# DUF5615 domain-containing protein (Chloroflexota): nanobody replacements

Target, a DUF5615 domain-containing protein: MSLRLYLDDCAFSHVLRRLLREAGHDVETPADVVPPLTGKTDLAHWLHAKAVGRVILTRNPKDFEALHTQDPVHSGVLAIDLDNDPTRDMHHRDVVRAIANLEATGVTIAGGFWSLNSYRW

Starting binder, a nanobody, numbered sequentially along its chain: EVQLVESGGGVVQPGGSLRLSCAASGSISRIIGTAWYRQAPGKQRELVALIESDGRITSADSVKGRFTISRVNAKDTVYLQMNSLRPEDTALYYCYMVVLRRGLWADYWGQGTLVTVSS

Structure prediction before any mutation:
Amino acid sequence: MSLRLYLDDCAFSHVLRRLLREAGHDVETPADVVPPLTGKTDLAHWLHAKAVGRVILTRNPKDFEALHTQDPVHSGVLAIDLDNDPTRDMHHRDVVRAIANLEATGVTIAGGFWSLNSYRW
Amino acid sequence: EVQLVESGGGVVQPGGSLRLSCAASGSISRIIGTAWYRQAPGKQRELVALIESDGRITSADSVKGRFTISRVNAKDTVYLQMNSLRPEDTALYYCYMVVLRRGLWADYWGQGTLVTVSS
């Protein structure tokens, strides 16, 4: 299974990017864009990801959920939320597994706002 | 229906100027954001400049100081002013626009405008 992902600034990690690519995903980060979008607004990331047909992976669920509510036509949003219990926060391998679990459900990812925390199994 | 009408391309000598325009035809409430992308033969499409609803601008380092993106909301039009053109600016230029229409966001691509810079 593979997705074309766009990691926002809050989701970026060298380790996470490597693990996602090892799982077969096509990963773009803000630093990979020409010109770089590092440090730019959520709207800039939104516009770019829509333009290039990439699924957004974010650790900022509130701001991207608000964008999704305004604009439900996109390639999909995958959100990582903090747990009320910090010992339950998702590590990078948990993120990769949650994406695989979401894909295994057979849902259409495009147009959806998906909490990866719900796919931890 | 909404269409993007792109114009302003052509053939110019190095050092010349062109002004690309991208106008939303049809009924829209406002422009949410616009980006210009370009694609040279055999290369990947790359972002040239982006303007957000609040007026924030992002431009490629290769075009900073030479290209200026601007918006005229009353005309539903975005412009790319290209000065000091170089042969490496030769490409097909595409407008990407997100608009508010009938209470919903919708996105559109232009058909592309060829810019050729040759000595």

The structures and binding effects below are plausible, but all are computed and none is measured.

## E52Q + Y96F

This candidate changes two binder residues of the starting design. E52, in CDR2, becomes glutamine, which keeps the size but drops the negative charge. Y96, in CDR3, becomes phenylalanine, which keeps the ring but drops the hydroxyl. The starting design has no reliable modelled placement on the target, so what E52 and Y96 touch is unknown.

The candidate is inferior by the score, and the starting design stays the best design so far. The new pair has no dependable placement either, so contacts cannot explain the result, and the two replacements cannot be separated.

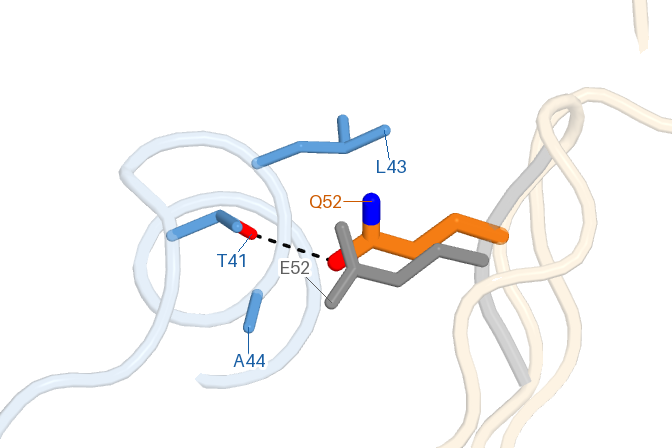
Close-up of E52Q in the binder, with the old side chain in gray, the new one in orange and target residues T41, L43 and A44 in blue. These views use one predicted model apiece and draw its polar contacts as dashes; only those that persist from model to model count as bonds in the text.

## T58K + D107A

Here T58 in CDR2 becomes lysine, gaining length and a positive charge, while D107 in CDR3 becomes alanine, losing a negative one. The contacts of both old residues are still unknown.

Predicted binding is weaker, so neither replacement is kept. Together they make the binder more positive, which may suit a lysine-bearing target surface poorly. With no trustworthy pose, that remains a guess, and the blame cannot be assigned to either one.

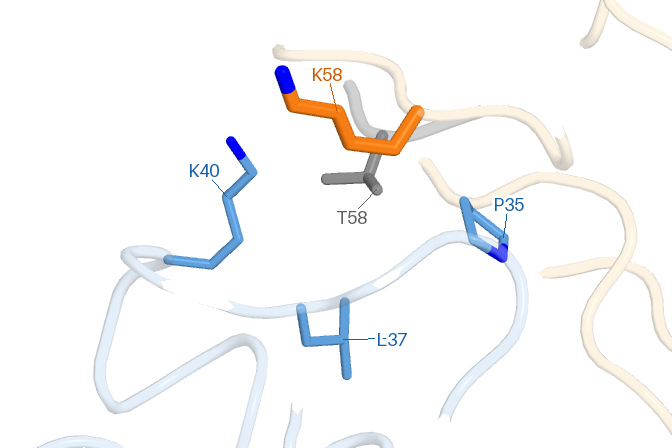
Close-up of T58K in the binder, with target residues P35, L37 and K40.

## V98I

V98 sits in CDR3, and its contacts in the starting design are unknown. Isoleucine keeps the branched, greasy character and adds one carbon.

This candidate is predicted to bind better and becomes the best design so far. It also has a usable modelled pose, in which I98 lies against the target's L47 and K50. The likely reason is size: the extra carbon offers a little more hydrophobic surface to L47 and to the carbon chain of K50.

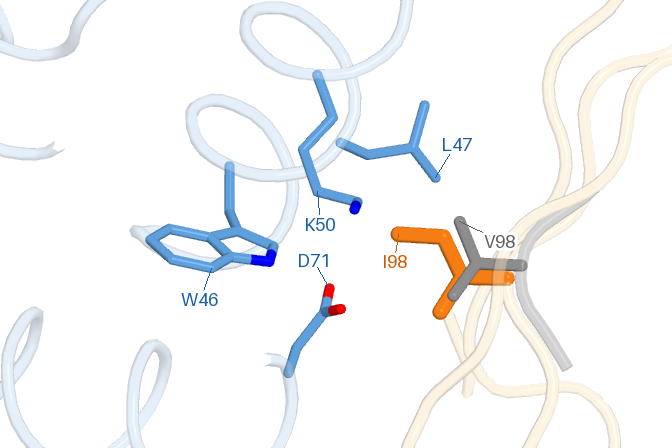
Close-up of V98I in the binder, with target residues W46, L47, K50 and D71.

## Y96H

In the best design so far, which now carries I98, the CDR3 residue Y96 rests on the target's L47, K50 and A51. Histidine replaces it with a smaller, more polar ring.

By the score, the candidate is far inferior, and Y96 stays. The modelled complex loses its clear placement, so no contacts can be listed for H96. Histidine probably covers this largely greasy patch less well than the bigger tyrosine ring.

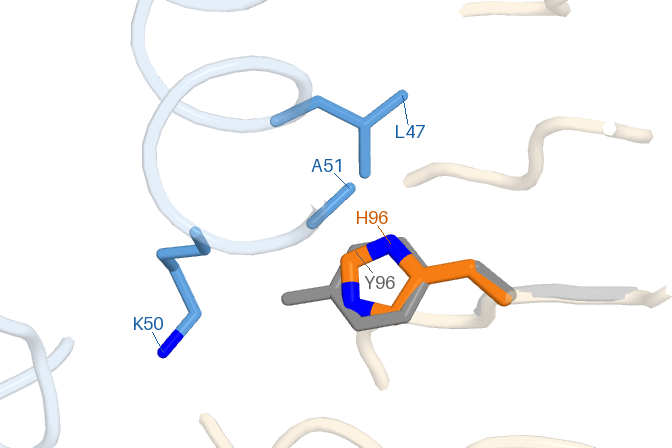
Close-up of Y96H in the binder, with target residues L47, K50 and A51.

## Y96M

The same tyrosine, with the same three target neighbors, now becomes methionine: still sizeable and hydrophobic, but flexible and without a ring.

Predicted binding is much weaker, and the best design so far is unchanged. M96 has no dependable contacts to report. Since methionine is greasy, hydrophobicity alone does not seem to be enough here; the loss of the aromatic ring is a plausible cause.

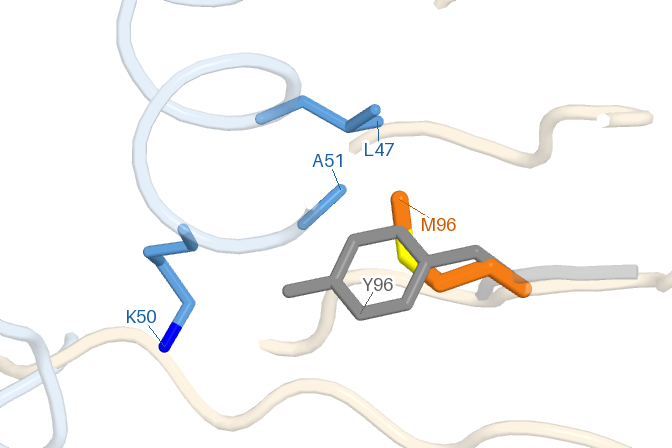
Close-up of Y96M in the binder, laid onto the earlier design's pose, with target residues L47, K50 and A51.

## R56L

R56, in CDR2, lies against the target's T41. Leucine removes its positive charge and shortens the side chain.

The score is essentially level with that of the best design so far, so the replacement is not carried forward. L56 makes only a slight contact with T41. The arginine's contact therefore appears to contribute little to predicted binding, perhaps because it involves a single small target residue.

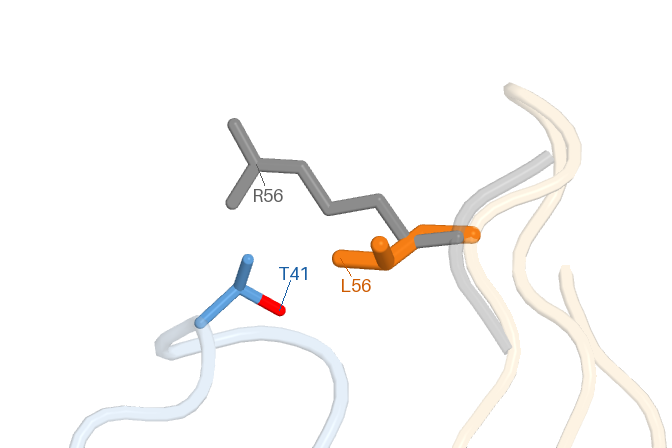
Close-up of R56L in the binder, with target residue T41.

## G33R

G33 is a CDR1 residue with no side chain, and it only grazes the target's L47. Arginine puts a long, positively charged side chain there.

The candidate is predicted to bind far worse, and G33 is retained. The model no longer places the binder reliably. Bulk is the simplest suspect, since a large side chain may not fit where glycine sits so near the target.

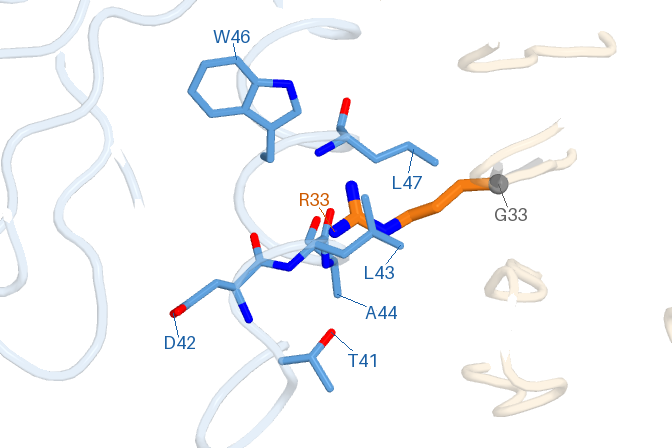
Close-up of G33R in the binder, laid onto the earlier design's pose, with target residues T41, D42, L43, A44, W46 and L47.

## Y96L + W105Q

Two CDR3 residues change together. Y96, resting on the target's L47, K50 and A51, becomes leucine. W105, which covers the target's L43, L67, Q70 and D71 and shares a backbone-to-backbone hydrogen bond with Q70, becomes glutamine.

The result is far inferior by the score, and both old residues stay. No clear pose survives. The pair removes two aromatic side chains from the interface, a likely reason for the drop, but this candidate cannot show how much each loss matters.

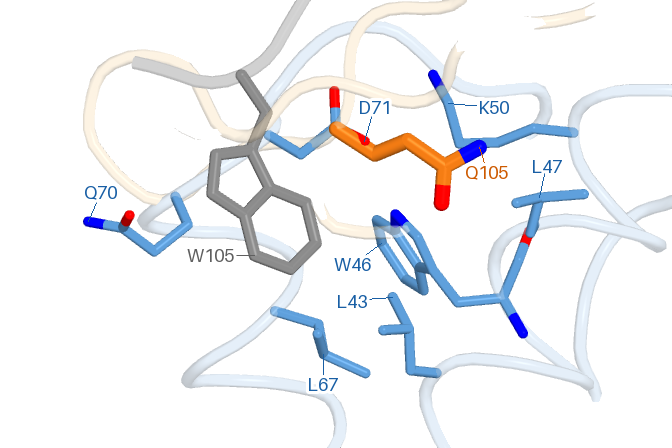
Close-up of W105Q in the binder, laid onto the earlier design's pose, with target residues L43, W46, L47, K50, L67, Q70 and D71.

## I98Q

I98, the CDR3 residue lying against the target's L47 and K50, becomes glutamine, a longer and polar side chain.

Predicted binding falls sharply, and isoleucine is kept. Q98 has no reliably modelled contacts. Polarity is the probable problem: glutamine is a poor partner for the greasy side chain of L47.

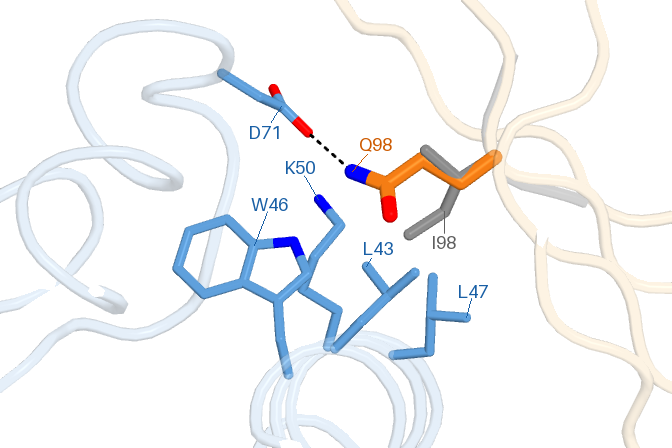
Close-up of I98Q in the binder, with target residues L43, W46, L47, K50 and D71.

## L104N + W105Q

This candidate makes two neighboring CDR3 residues polar. L104 only brushes the target's Q70 and becomes asparagine. W105, with its broad contact on L43, L67, Q70 and D71 and its backbone bond to Q70, becomes glutamine.

It is predicted to bind much worse, so the best design so far stands. The placement is again lost. Giving up hydrophobic surface beside L43 and L67 probably hurts, though the two replacements are not tested apart.

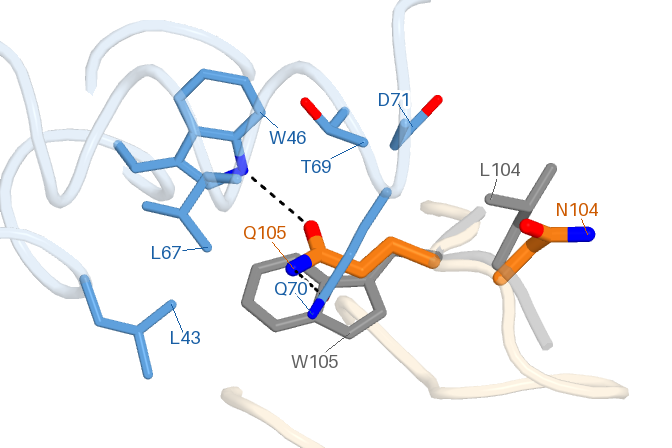
Close-up of W105Q and L104N in the binder, with target residues L43, W46, L67, T69, Q70 and D71.

## T58F

T58, in CDR2, sits against the target's P35. Phenylalanine is much larger, aromatic and hydrophobic.

The candidate is inferior by the score, and threonine stays. Yet F58 reaches more of the target, touching L37, K40 and A44 in place of P35. The contacts alone do not explain the loss; the bulkier side chain may carry a cost that they do not show.

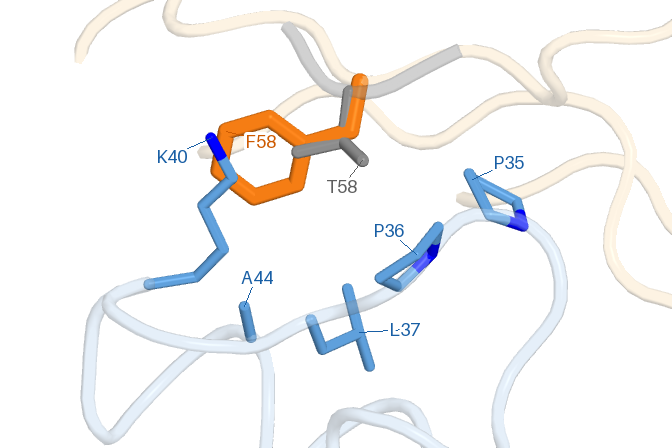
Close-up of T58F in the binder, with target residues P35, P36, L37, K40 and A44.

## Y96V

Y96 still rests on the target's L47, K50 and A51. Valine is hydrophobic but far smaller, and it has no ring.

Predicted binding is far weaker, and the tyrosine is kept. V96 has no trustworthy placement. Its short side chain probably leaves much of the surface that tyrosine covers exposed.

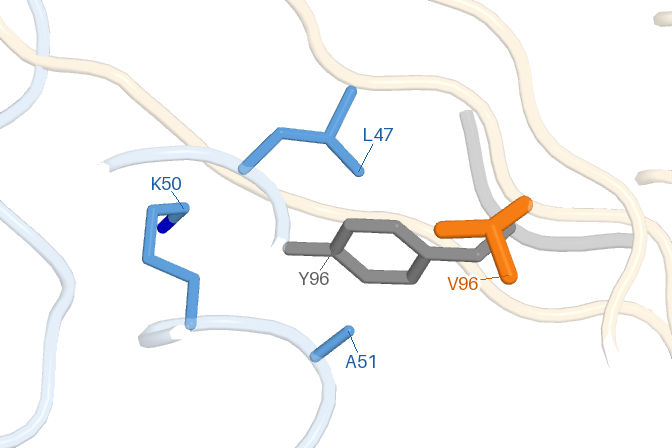
Close-up of Y96V in the binder, laid onto the earlier design's pose, with target residues L47, K50 and A51.

## Y96R

Arginine now takes the place of Y96, keeping a long side chain but swapping the aromatic ring for a positive charge near the target's K50.

This is another far inferior candidate by the score, and Y96 remains. The model gives no clear contacts for R96. Repulsion between two positive charges, R96 and K50, is a reasonable explanation.

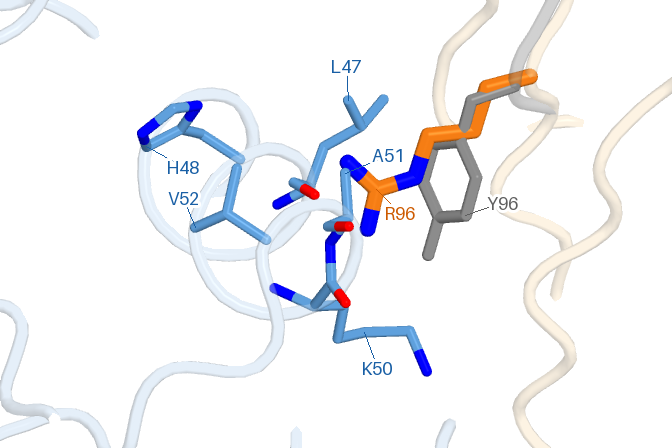
Close-up of Y96R in the binder, laid onto the earlier design's pose, with target residues L47, H48, K50, A51 and V52.

## G103T

G103, in CDR3, only grazes the target's Q70. Threonine adds a small, branched side chain with a hydroxyl.

The candidate is superior by the score and becomes the best design so far. The backbone of T103 now forms a hydrogen bond to Q70, and the neighboring L104 settles against the target's P72. Threonine is less flexible than glycine, which may help hold the loop in place for both contacts.

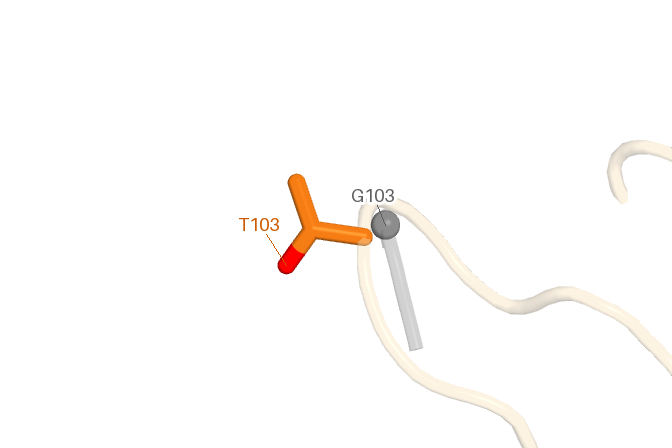
Close-up of G103T in the binder, where no target residue is close enough to be drawn.

## S59G + L100Q

S59, at the end of CDR2, lightly touches the target's P35 and becomes glycine. L100, in CDR3, lightly touches Q70 and becomes glutamine.

Predicted binding is stronger, and both replacements are carried forward. The contacts do not explain why: G59 touches P35 as lightly as before, and Q100 has no steady contact with the target. The gain belongs to the pair, as neither replacement is tested alone.

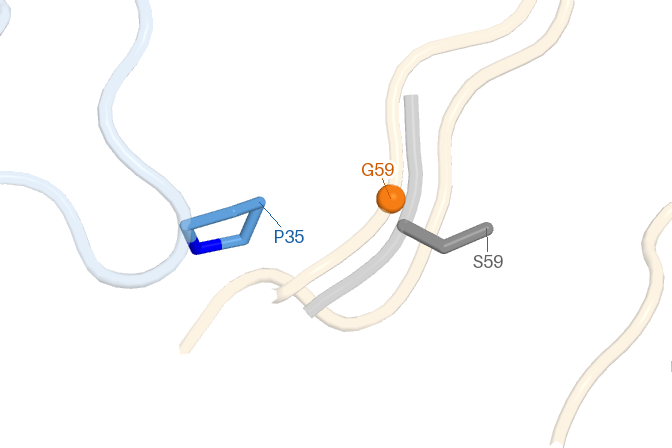
Close-up of S59G in the binder, with target residue P35.

## I98M

I98 lies against the target's L47 and K50. Methionine is also hydrophobic, but longer, unbranched and more flexible.

The candidate is predicted to bind worse, so isoleucine stays. M98 shifts to W46 and L47, leaving K50. Nearby, W105 gains a hydrogen bond to Q70, while T103 loses its backbone one. Methionine's flexibility may make it a less settled fit than isoleucine.

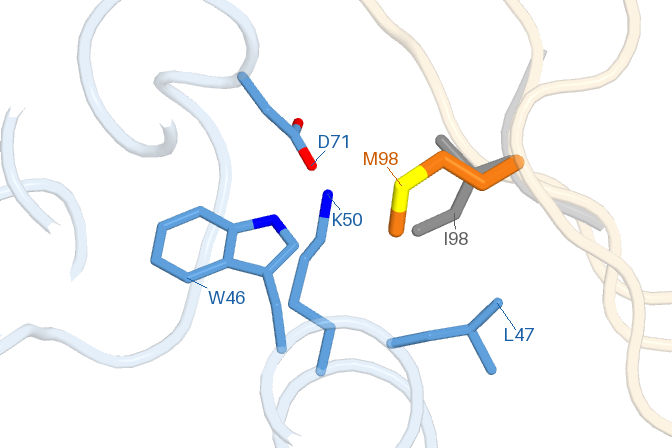
Close-up of I98M in the binder, with target residues W46, L47, K50 and D71.

## Overall best design

The overall best design is the starting nanobody with V98I, G103T, S59G and L100Q. It is far superior to the start by the score, and its modelled pose is clear.

Final binder: EVQLVESGGGVVQPGGSLRLSCAASGSISRIIGTAWYRQAPGKQRELVALIESDGRITGADSVKGRFTISRVNAKDTVYLQMNSLRPEDTALYYCYMIVQRRTLWADYWGQGTLVTVSS

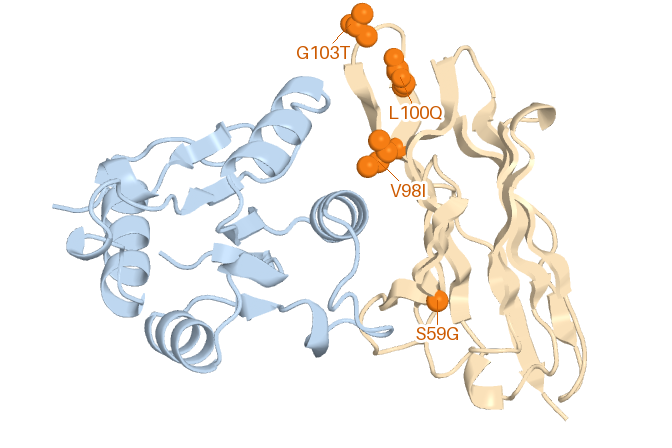
The whole final complex, with the target in pale blue, the binder in pale orange and the side chains that differ from the start as orange spheres.

## What this target wants from a binder

The predictions favor a CDR3 that covers the greasy side of the target's helices. Position 96 wants tyrosine, over L47, K50 and A51: histidine, methionine, valine and arginine each fare far worse alone, while phenylalanine and leucine are tried only in losing pairs. Position 98 wants a branched, hydrophobic side chain on L47 and K50. Isoleucine outscores valine and methionine, and polar glutamine does much worse.

Tryptophan at 105 covers L43, L67, Q70 and D71. Both candidates that replace it with glutamine fail badly, but each carries a second change. Threonine at 103 is favored over glycine, with its backbone bonded to Q70.

Charge probably matters too. In the final model, the binder's D107 forms a salt bridge with K50, and E52 a hydrogen bond with T41. Keeping both acids is sensible, though each is replaced only as part of a pair.

In CDR2, position 56 tolerates leucine about as well as arginine, and threonine at 58 is safer than phenylalanine. The things to avoid are bulk at G33, added positive charge near K50, and polar side chains where the target is greasy.